Q: A tryptophan stands out on the helical face of this target, a DUF2630 family protein from Actinomycetota. How does the starting nanobody meet it?

Target: MKTLTDIRRELDEASERRVALWEDLAQGHDASKAAETARLSKQIEELWAEARIAQARARYGPSEEIITRARAEDRLDRESRRWRTAA

Starting nanobody: QVQLVESGGGPVEAGGSLRLSCAASGRTASTRDRAWFRQAPGKEREFLSVLNYFGTIISIADSVKGRFTMSRDPAKITVYLQMNGLKPEDTAVYYCAAVPVGLPIDYSDPSEYFDWGQGTQVTVSS

The two are predicted to dock like this:
Amino acid sequence: MKTLTDIRRELDEASERRVALWEDLAQGHDASKAAETARLSKQIEELWAEARIAQARARYGPSEEIITRARAEDRLDRESRRWRTAA
Amino acid sequence: QVQLVESGGGPVEAGGSLRLSCAASGRTASTRDRAWFRQAPGKEREFLSVLNYFGTIISIADSVKGRFTMSRDPAKITVYLQMNGLKPEDTAVYYCAAVPVGLPIDYSDPSEYFDWGQGTQVTVSS
Repeated sequence: MKTLTDIRRELDEASERRVALWEDLAQGHDASKAAETARLSKQIEELWAEARIAQARARYGPSEEIITRARAEDRLDRESRRWRTAA
Repeated sequence: QVQLVESGGGPVEAGGSLRLSCAASGRTASTRDRAWFRQAPGKEREFLSVLNYFGTIISIADSVKGRFTMSRDPAKITVYLQMNGLKPEDTAVYYCAAVPVGLPIDYSDPSEYFDWGQGTQVTVSS
């Protein structure tokens, strides 16, 4: 999946593009530019959510979604090992 | 990604004033929301204030309200923290931070910021 470095780069690019569009729209309305600004805003929100997951994984381990899935798998492995050792 | 450098810290007597500066460099230096935090020994980083890209102070911590004020240079490269009526409890390392403009974040949460300066020490003697 994307690294934090990749996500941060994409965030910077999208944010710079949105700022440029905001400055253009301040000079005059343009429906196409306004629509692109809305698309970039949604993209930025999604990238930010990805960045928070990646940052948390780098500092504290996997995200809650990944941890929840991994814990379920680890529980099944531990239960399998119990059967092996419980004679 | 931006590089941030704080300056202007140092020793000051209680009741005194200091003005901290935070210079940004890098491709996106002028298109960021900019914040000040501080960290006293043995404590968590404490939010102080944030100035958005448009020049509006959108939040300031109650502990410094009326005493600390953010401002910015016209080129949007350097932000300032004017600190008046300084108290010994203001002794801390002061950090500036930056985040891409207009994110739907909790500006008071230090985990929301990607880019940080190395900090400048402010020591307020009684």

A: All structures and binding effects here are computed estimates awaiting experimental confirmation. Numbering runs sequentially along each chain, without an antibody scheme. That tryptophan is target Trp48, and the binder's CDR3 loop surrounds it with Val99, Leu103, Ile105, Glu112 and Phe114. CDR1 and CDR2 meet target Asp12, Glu16, Val19, Trp22 and Glu23. This design is our first reference, meaning the best so far.

Q: Is swapping binder Phe54 to Asp, Leu103 to Thr and Pro104 to Ile an upgrade?

A: No, it's a predicted downgrade. The original residues rest against target Trp22, Trp48 and Glu45, respectively. Losing hydrophobic cover on the tryptophans may hurt, but the variant has no reliable pose to check.

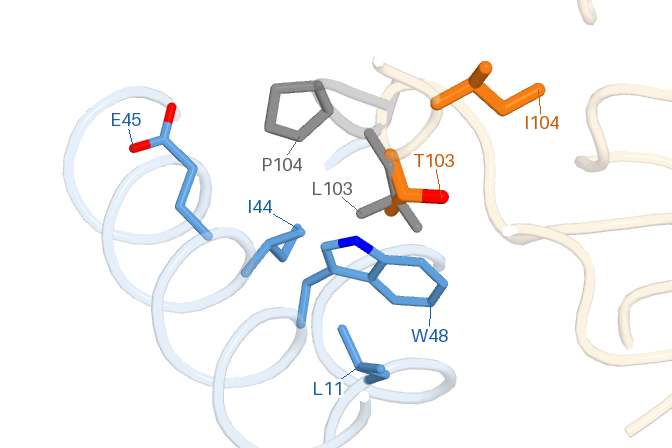
Leu103 to Thr and Pro104 to Ile are overlaid near target Glu45 and Trp48, with old side chains gray, new ones orange and target residues blue. Throughout, dashed lines are the polar contacts of just the one model drawn; the discussion ignores those that don't recur across predictions.

Q: Does Gly102 to Phe gain or lose affinity?

A: It loses predicted affinity. This CDR3 glycine grazes target Arg18, and the ring only brushes Arg18 and Trp22, apparently adding bulk without useful packing.

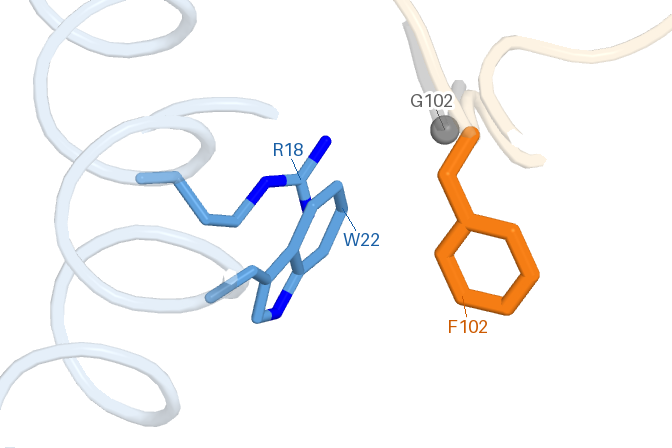
Gly102 to Phe appears beside target Arg18 and Trp22.

Q: Do Val101 to Tyr and Gly102 to Trp compromise binding?

A: Yes, predicted binding is severely compromised. Binder Val101 lies against target Trp22 and makes a backbone hydrogen bond to Arg18. Large rings may crowd this stretch, though their placement is uncertain.

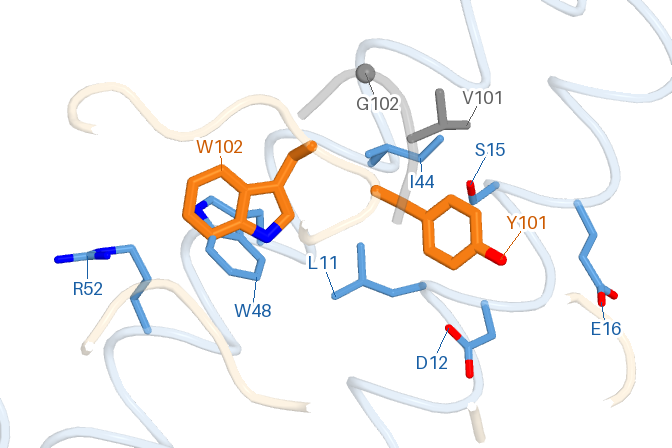
Val101 to Tyr and Gly102 to Trp are overlaid near target Ser15 and Trp48.

Q: Do Gly102 to Leu and Asp115 to Asn improve affinity?

A: No, predicted affinity drops, and no dependable pose emerges. Leucine adds bulk near target Arg18, while asparagine removes the charge behind CDR3's salt bridge to target Arg8. Either could be responsible.

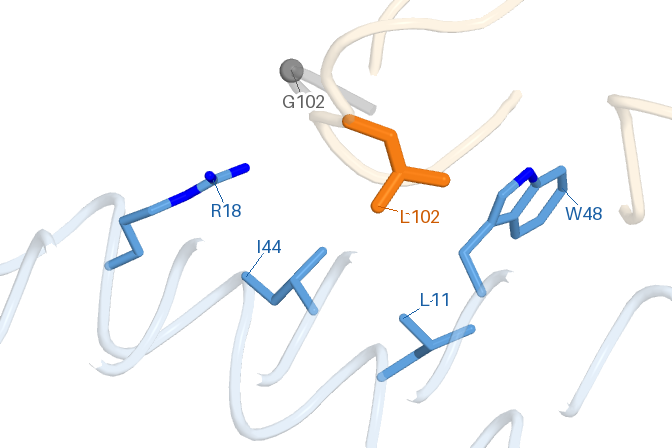
Gly102 to Leu is overlaid near target Arg18 and Trp48.

Q: How does a variant with Phe54 to Arg, Gly102 to Arg and Tyr113 to Ala compare?

A: It probably underperforms the reference. Its pose is unresolved, but it gives up the ring against target Trp22 and may put positive charge near target Arg18. Binder Tyr113 has no stable contact to lose.

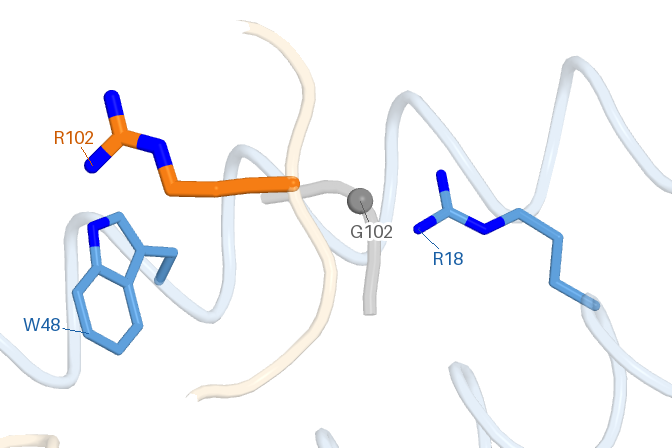
Gly102 to Arg is overlaid near target Arg18 and Trp48.

Q: Are Arg32 to Tyr and Ser111 to Arg an upgrade?

A: Yes, a predicted upgrade, and this becomes the reference. In CDR1, a hydrogen bond replaces the salt bridge to target Asp12. In CDR3, position 111 goes from skimming target Arg52 and Gln55 to a backbone hydrogen bond with Arg52. The swaps' contributions can't be separated.

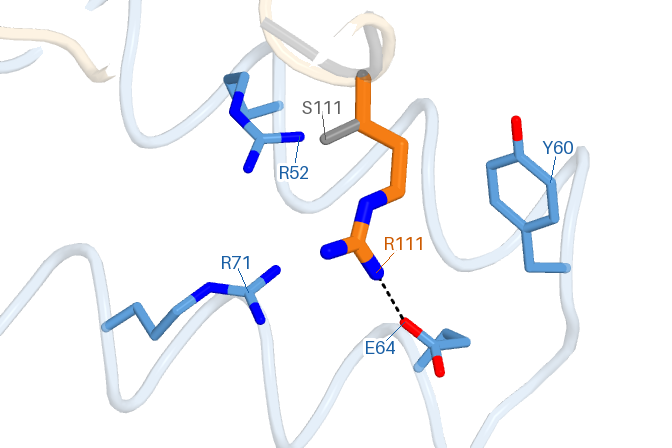
Ser111 to Arg appears with target Arg52 and Glu64.

Q: With Leu103 to Ile, Tyr113 to Val and Phe114 to Tyr, is affinity gained or lost?

A: A great deal is predicted to be lost. Binder Leu103 and Phe114 both press against target Trp48 and its surroundings. Altered branching or an added hydroxyl might fit poorly there, but no trustworthy pose settles it.

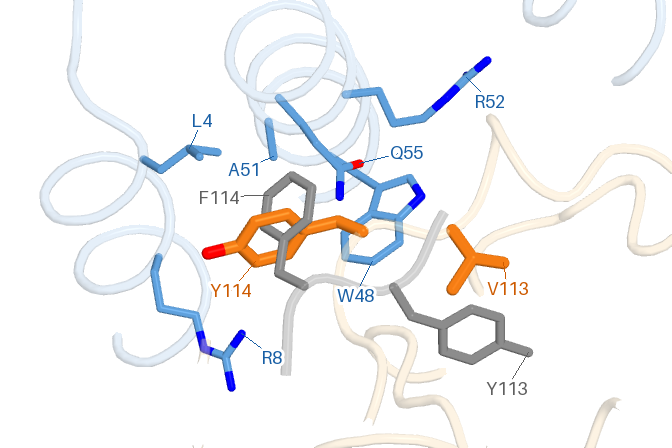
Phe114 to Tyr and Tyr113 to Val appear with target Arg8 and Trp48.

Q: Tell me if Val101 to Ile, Leu103 to Gly and Tyr113 to Lys compromise binding.

A: Yes, modelled binding suffers badly. Glycine removes the side chain touching target Ile44, Glu45 and Trp48 and may loosen CDR3. The variant can't be placed reliably, so the other swaps remain suspects too.

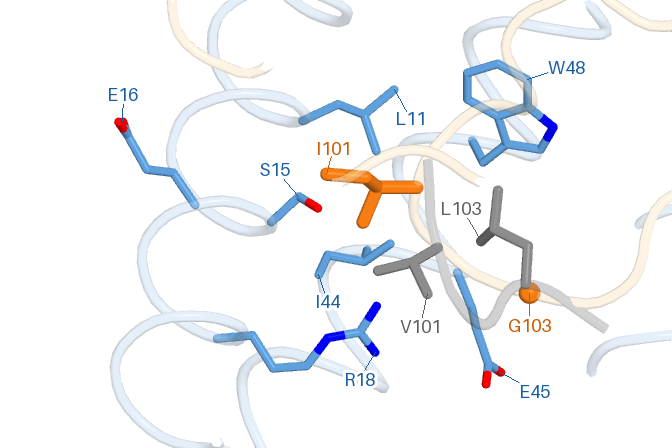
Val101 to Ile and Leu103 to Gly are overlaid near target Arg18 and Trp48.

Q: Does affinity improve with Tyr32 to His, Asp106 to Pro and Glu112 to Pro?

A: No, computed affinity falls. Binder His32 loses the hydrogen bond to target Asp12, and Pro112 trades a salt bridge with target Arg52 for contact with Trp48. Binder Pro106 merely grazes target Trp83. The pose moves, perhaps because prolines constrain the loop.

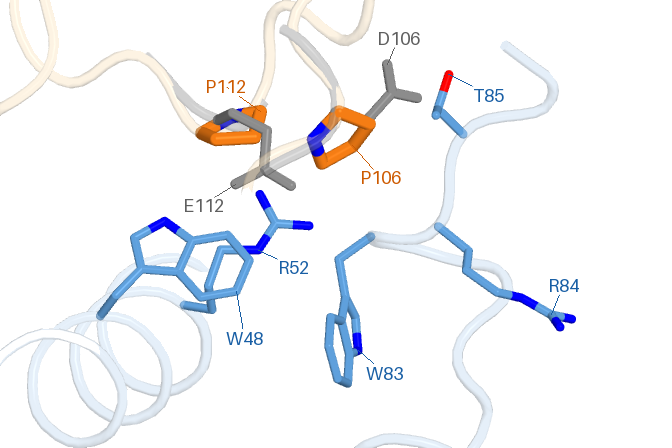
Glu112 to Pro and Asp106 to Pro appear with target Trp48, Arg52 and Trp83.

Q: Evaluate Thr28 to Ser, Thr31 to Arg and Glu112 to Ala.

A: This probably outperforms the reference, and replaces it. In CDR1, Ser28 adds a hydrogen bond to target Glu16, while Arg31 keeps contact with target Val19 and gains a salt bridge to Glu23. Binder Ala112 loses the bridge to target Arg52, and the pose shifts. A better match to the acidic helix may outweigh that loss.

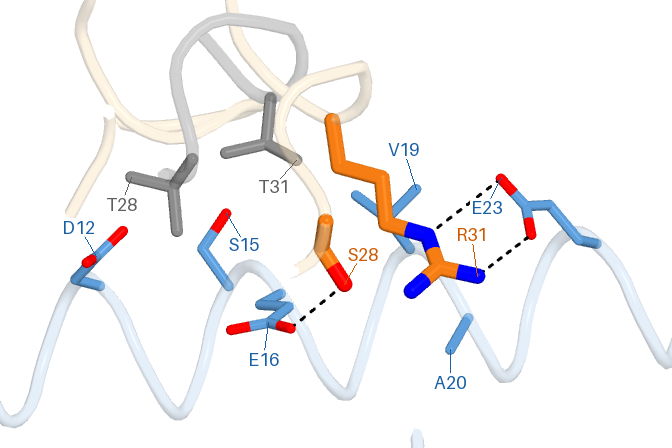
Thr31 to Arg and Thr28 to Ser appear with target Glu16, Val19 and Glu23.

Q: Are Phe54 to Lys and Tyr113 to Asp an upgrade?

A: No, a steep predicted downgrade, with no convincing pose. Lysine removes aromatic packing against target Trp22. Binder Tyr113 only skims target Arg8, but might support its own loop.

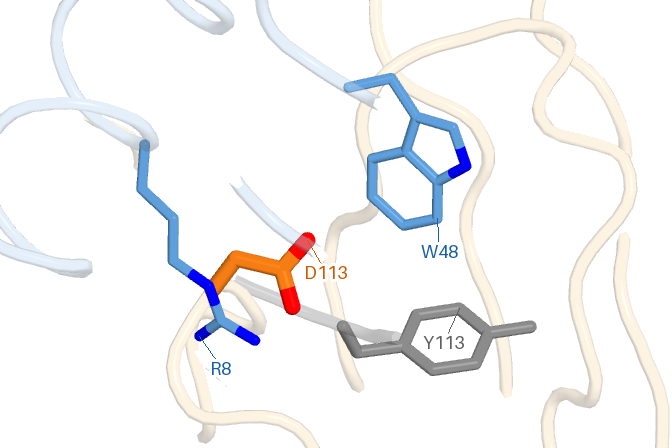
Tyr113 to Asp is overlaid near target Arg8 and Trp48.

Q: Do Ser28 to Asn and Pro104 to Ile gain or lose affinity?

A: They lose predicted affinity. Binder Asn28 retains the hydrogen bond to target Glu16. In a shifted pose, binder Ile104 leaves target Trp48 for Glu79 and Trp83, with a backbone hydrogen bond to Glu45. Proline may hold the loop in a better shape.

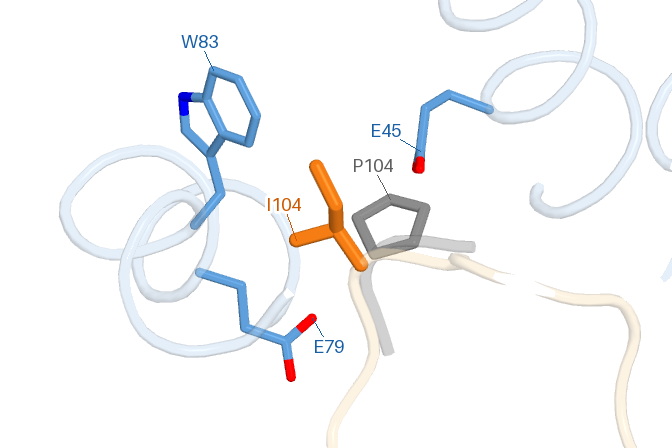
Pro104 to Ile appears with target Glu45, Glu79 and Trp83.

Q: Does Val99 to Thr compromise binding?

A: It doesn't; it strengthens predicted binding and joins the reference. Neither residue steadily touches the target here, so the effect looks indirect. Binder Pro104 gains contact with target Glu45, and binder Ala112 meets target Trp48 as binder Leu103 leaves it.

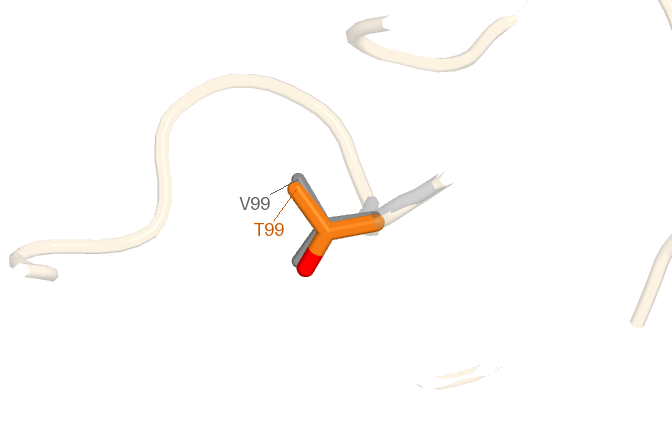
Val99 to Thr is shown with no target residue close enough to draw.

Q: Do Gly102 to Ala and Arg111 to Lys improve affinity?

A: No, predicted affinity drops sharply. The pose moves and binder Ala102 reaches target Trp48, but the swapped positions lose their backbone hydrogen bonds to target Arg18 and Gln55, respectively, a plausible cause. Lysine still leaves positive charge near target Arg59.

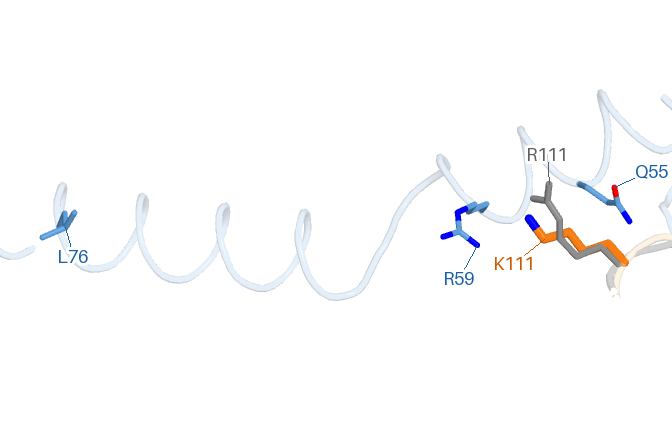
Arg111 to Lys appears with target Gln55 and Arg59.

Q: How do Arg31 to Asn, Tyr53 to Phe and Pro100 to Ser fare?

A: They probably underperform the reference. Target Glu23 loses both its salt bridge to binder Arg31 and its hydrogen bond to binder Tyr53. Binder Ser100 hydrogen-bonds to target Asp12, where proline packs, but apparently doesn't compensate.

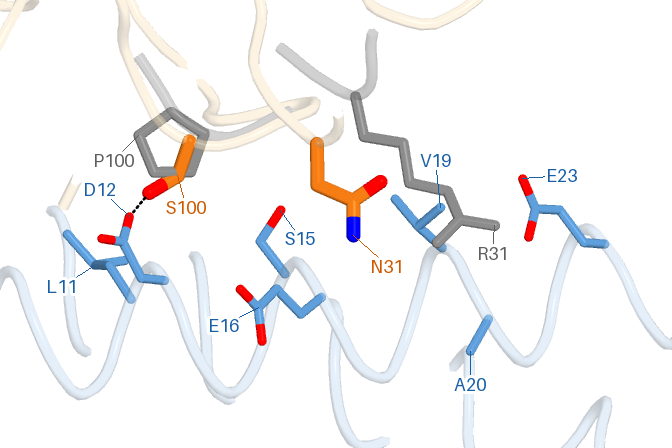
Arg31 to Asn and Pro100 to Ser appear with target Asp12 and Glu23.

Q: Are Ser28 to Arg and Val101 to Ile an upgrade?

A: No, a predicted downgrade. Binder Arg28 turns the hydrogen bond with target Glu16 into a salt bridge, but binder Ile101 loses the backbone hydrogen bond to target Ser15. Extra bulk at either position may explain the shifted pose.

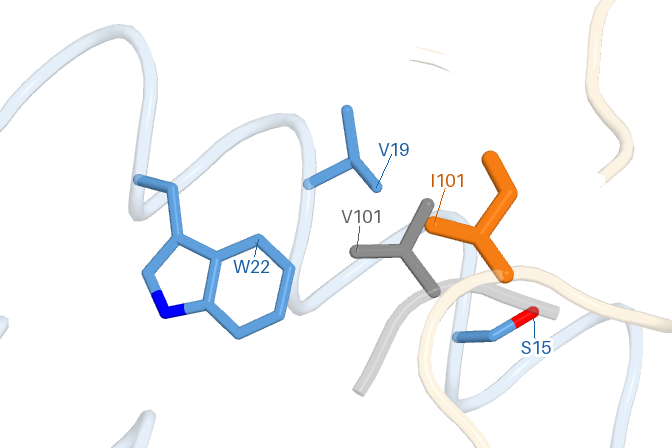
Val101 to Ile appears with target Ser15, Val19 and Trp22.

Q: Do Tyr53 to Asn, Ile105 to Phe and Asp109 to Leu gain or lose affinity?

A: They lose heavily in predicted affinity. Binder Tyr53 normally reaches target Val19 and Glu23, binder Ile105 touches target Trp48, and binder Asp109 has no lasting contact. Asparagine may be too short or phenylalanine too large, but the pose is too uncertain to tell.

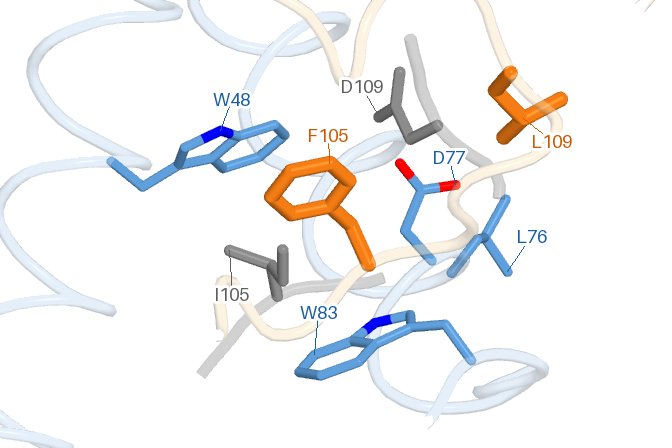
Ile105 to Phe and Asp109 to Leu appear with target Trp48 and Trp83.

Q: Which design comes out best?

A: The one carrying Thr28 to Ser, Thr31 to Arg, Arg32 to Tyr, Val99 to Thr, Ser111 to Arg and Glu112 to Ala. It is predicted to be far better than the start, with moderate confidence in its interface.

Final nanobody: QVQLVESGGGPVEAGGSLRLSCAASGRSASRYDRAWFRQAPGKEREFLSVLNYFGTIISIADSVKGRFTMSRDPAKITVYLQMNGLKPEDTAVYYCAATPVGLPIDYSDPRAYFDWGQGTQVTVSS

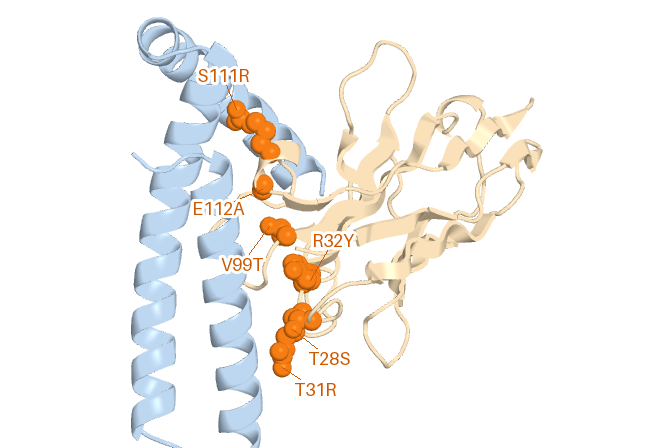
The final complex shows the target in pale blue, the binder in pale orange and changed side chains as orange spheres.

Q: What does this target want from a binder?

A: The predictions favor polar partners along its acidic helix: binder Tyr32 for target Asp12, binder Ser28 for target Glu16, and binder Arg31 and Tyr53 for target Glu23. They also favor hydrophobic cover, with binder Phe54 on target Trp22 and binder Pro104, Ile105, Ala112 and Phe114 around target Trp48.

Within CDR3, they favor threonine at 99, plus Val101, Gly102 and Arg111, whose backbone hydrogen bonds reach target Ser15, Arg18 and Gln55. They discourage enlarging binder positions 101 and 102, putting charge at 54, or replacing Leu103 or Tyr113. Only Val99 to Thr and Gly102 to Phe occur alone, so the other preferences are inferred from combined swaps.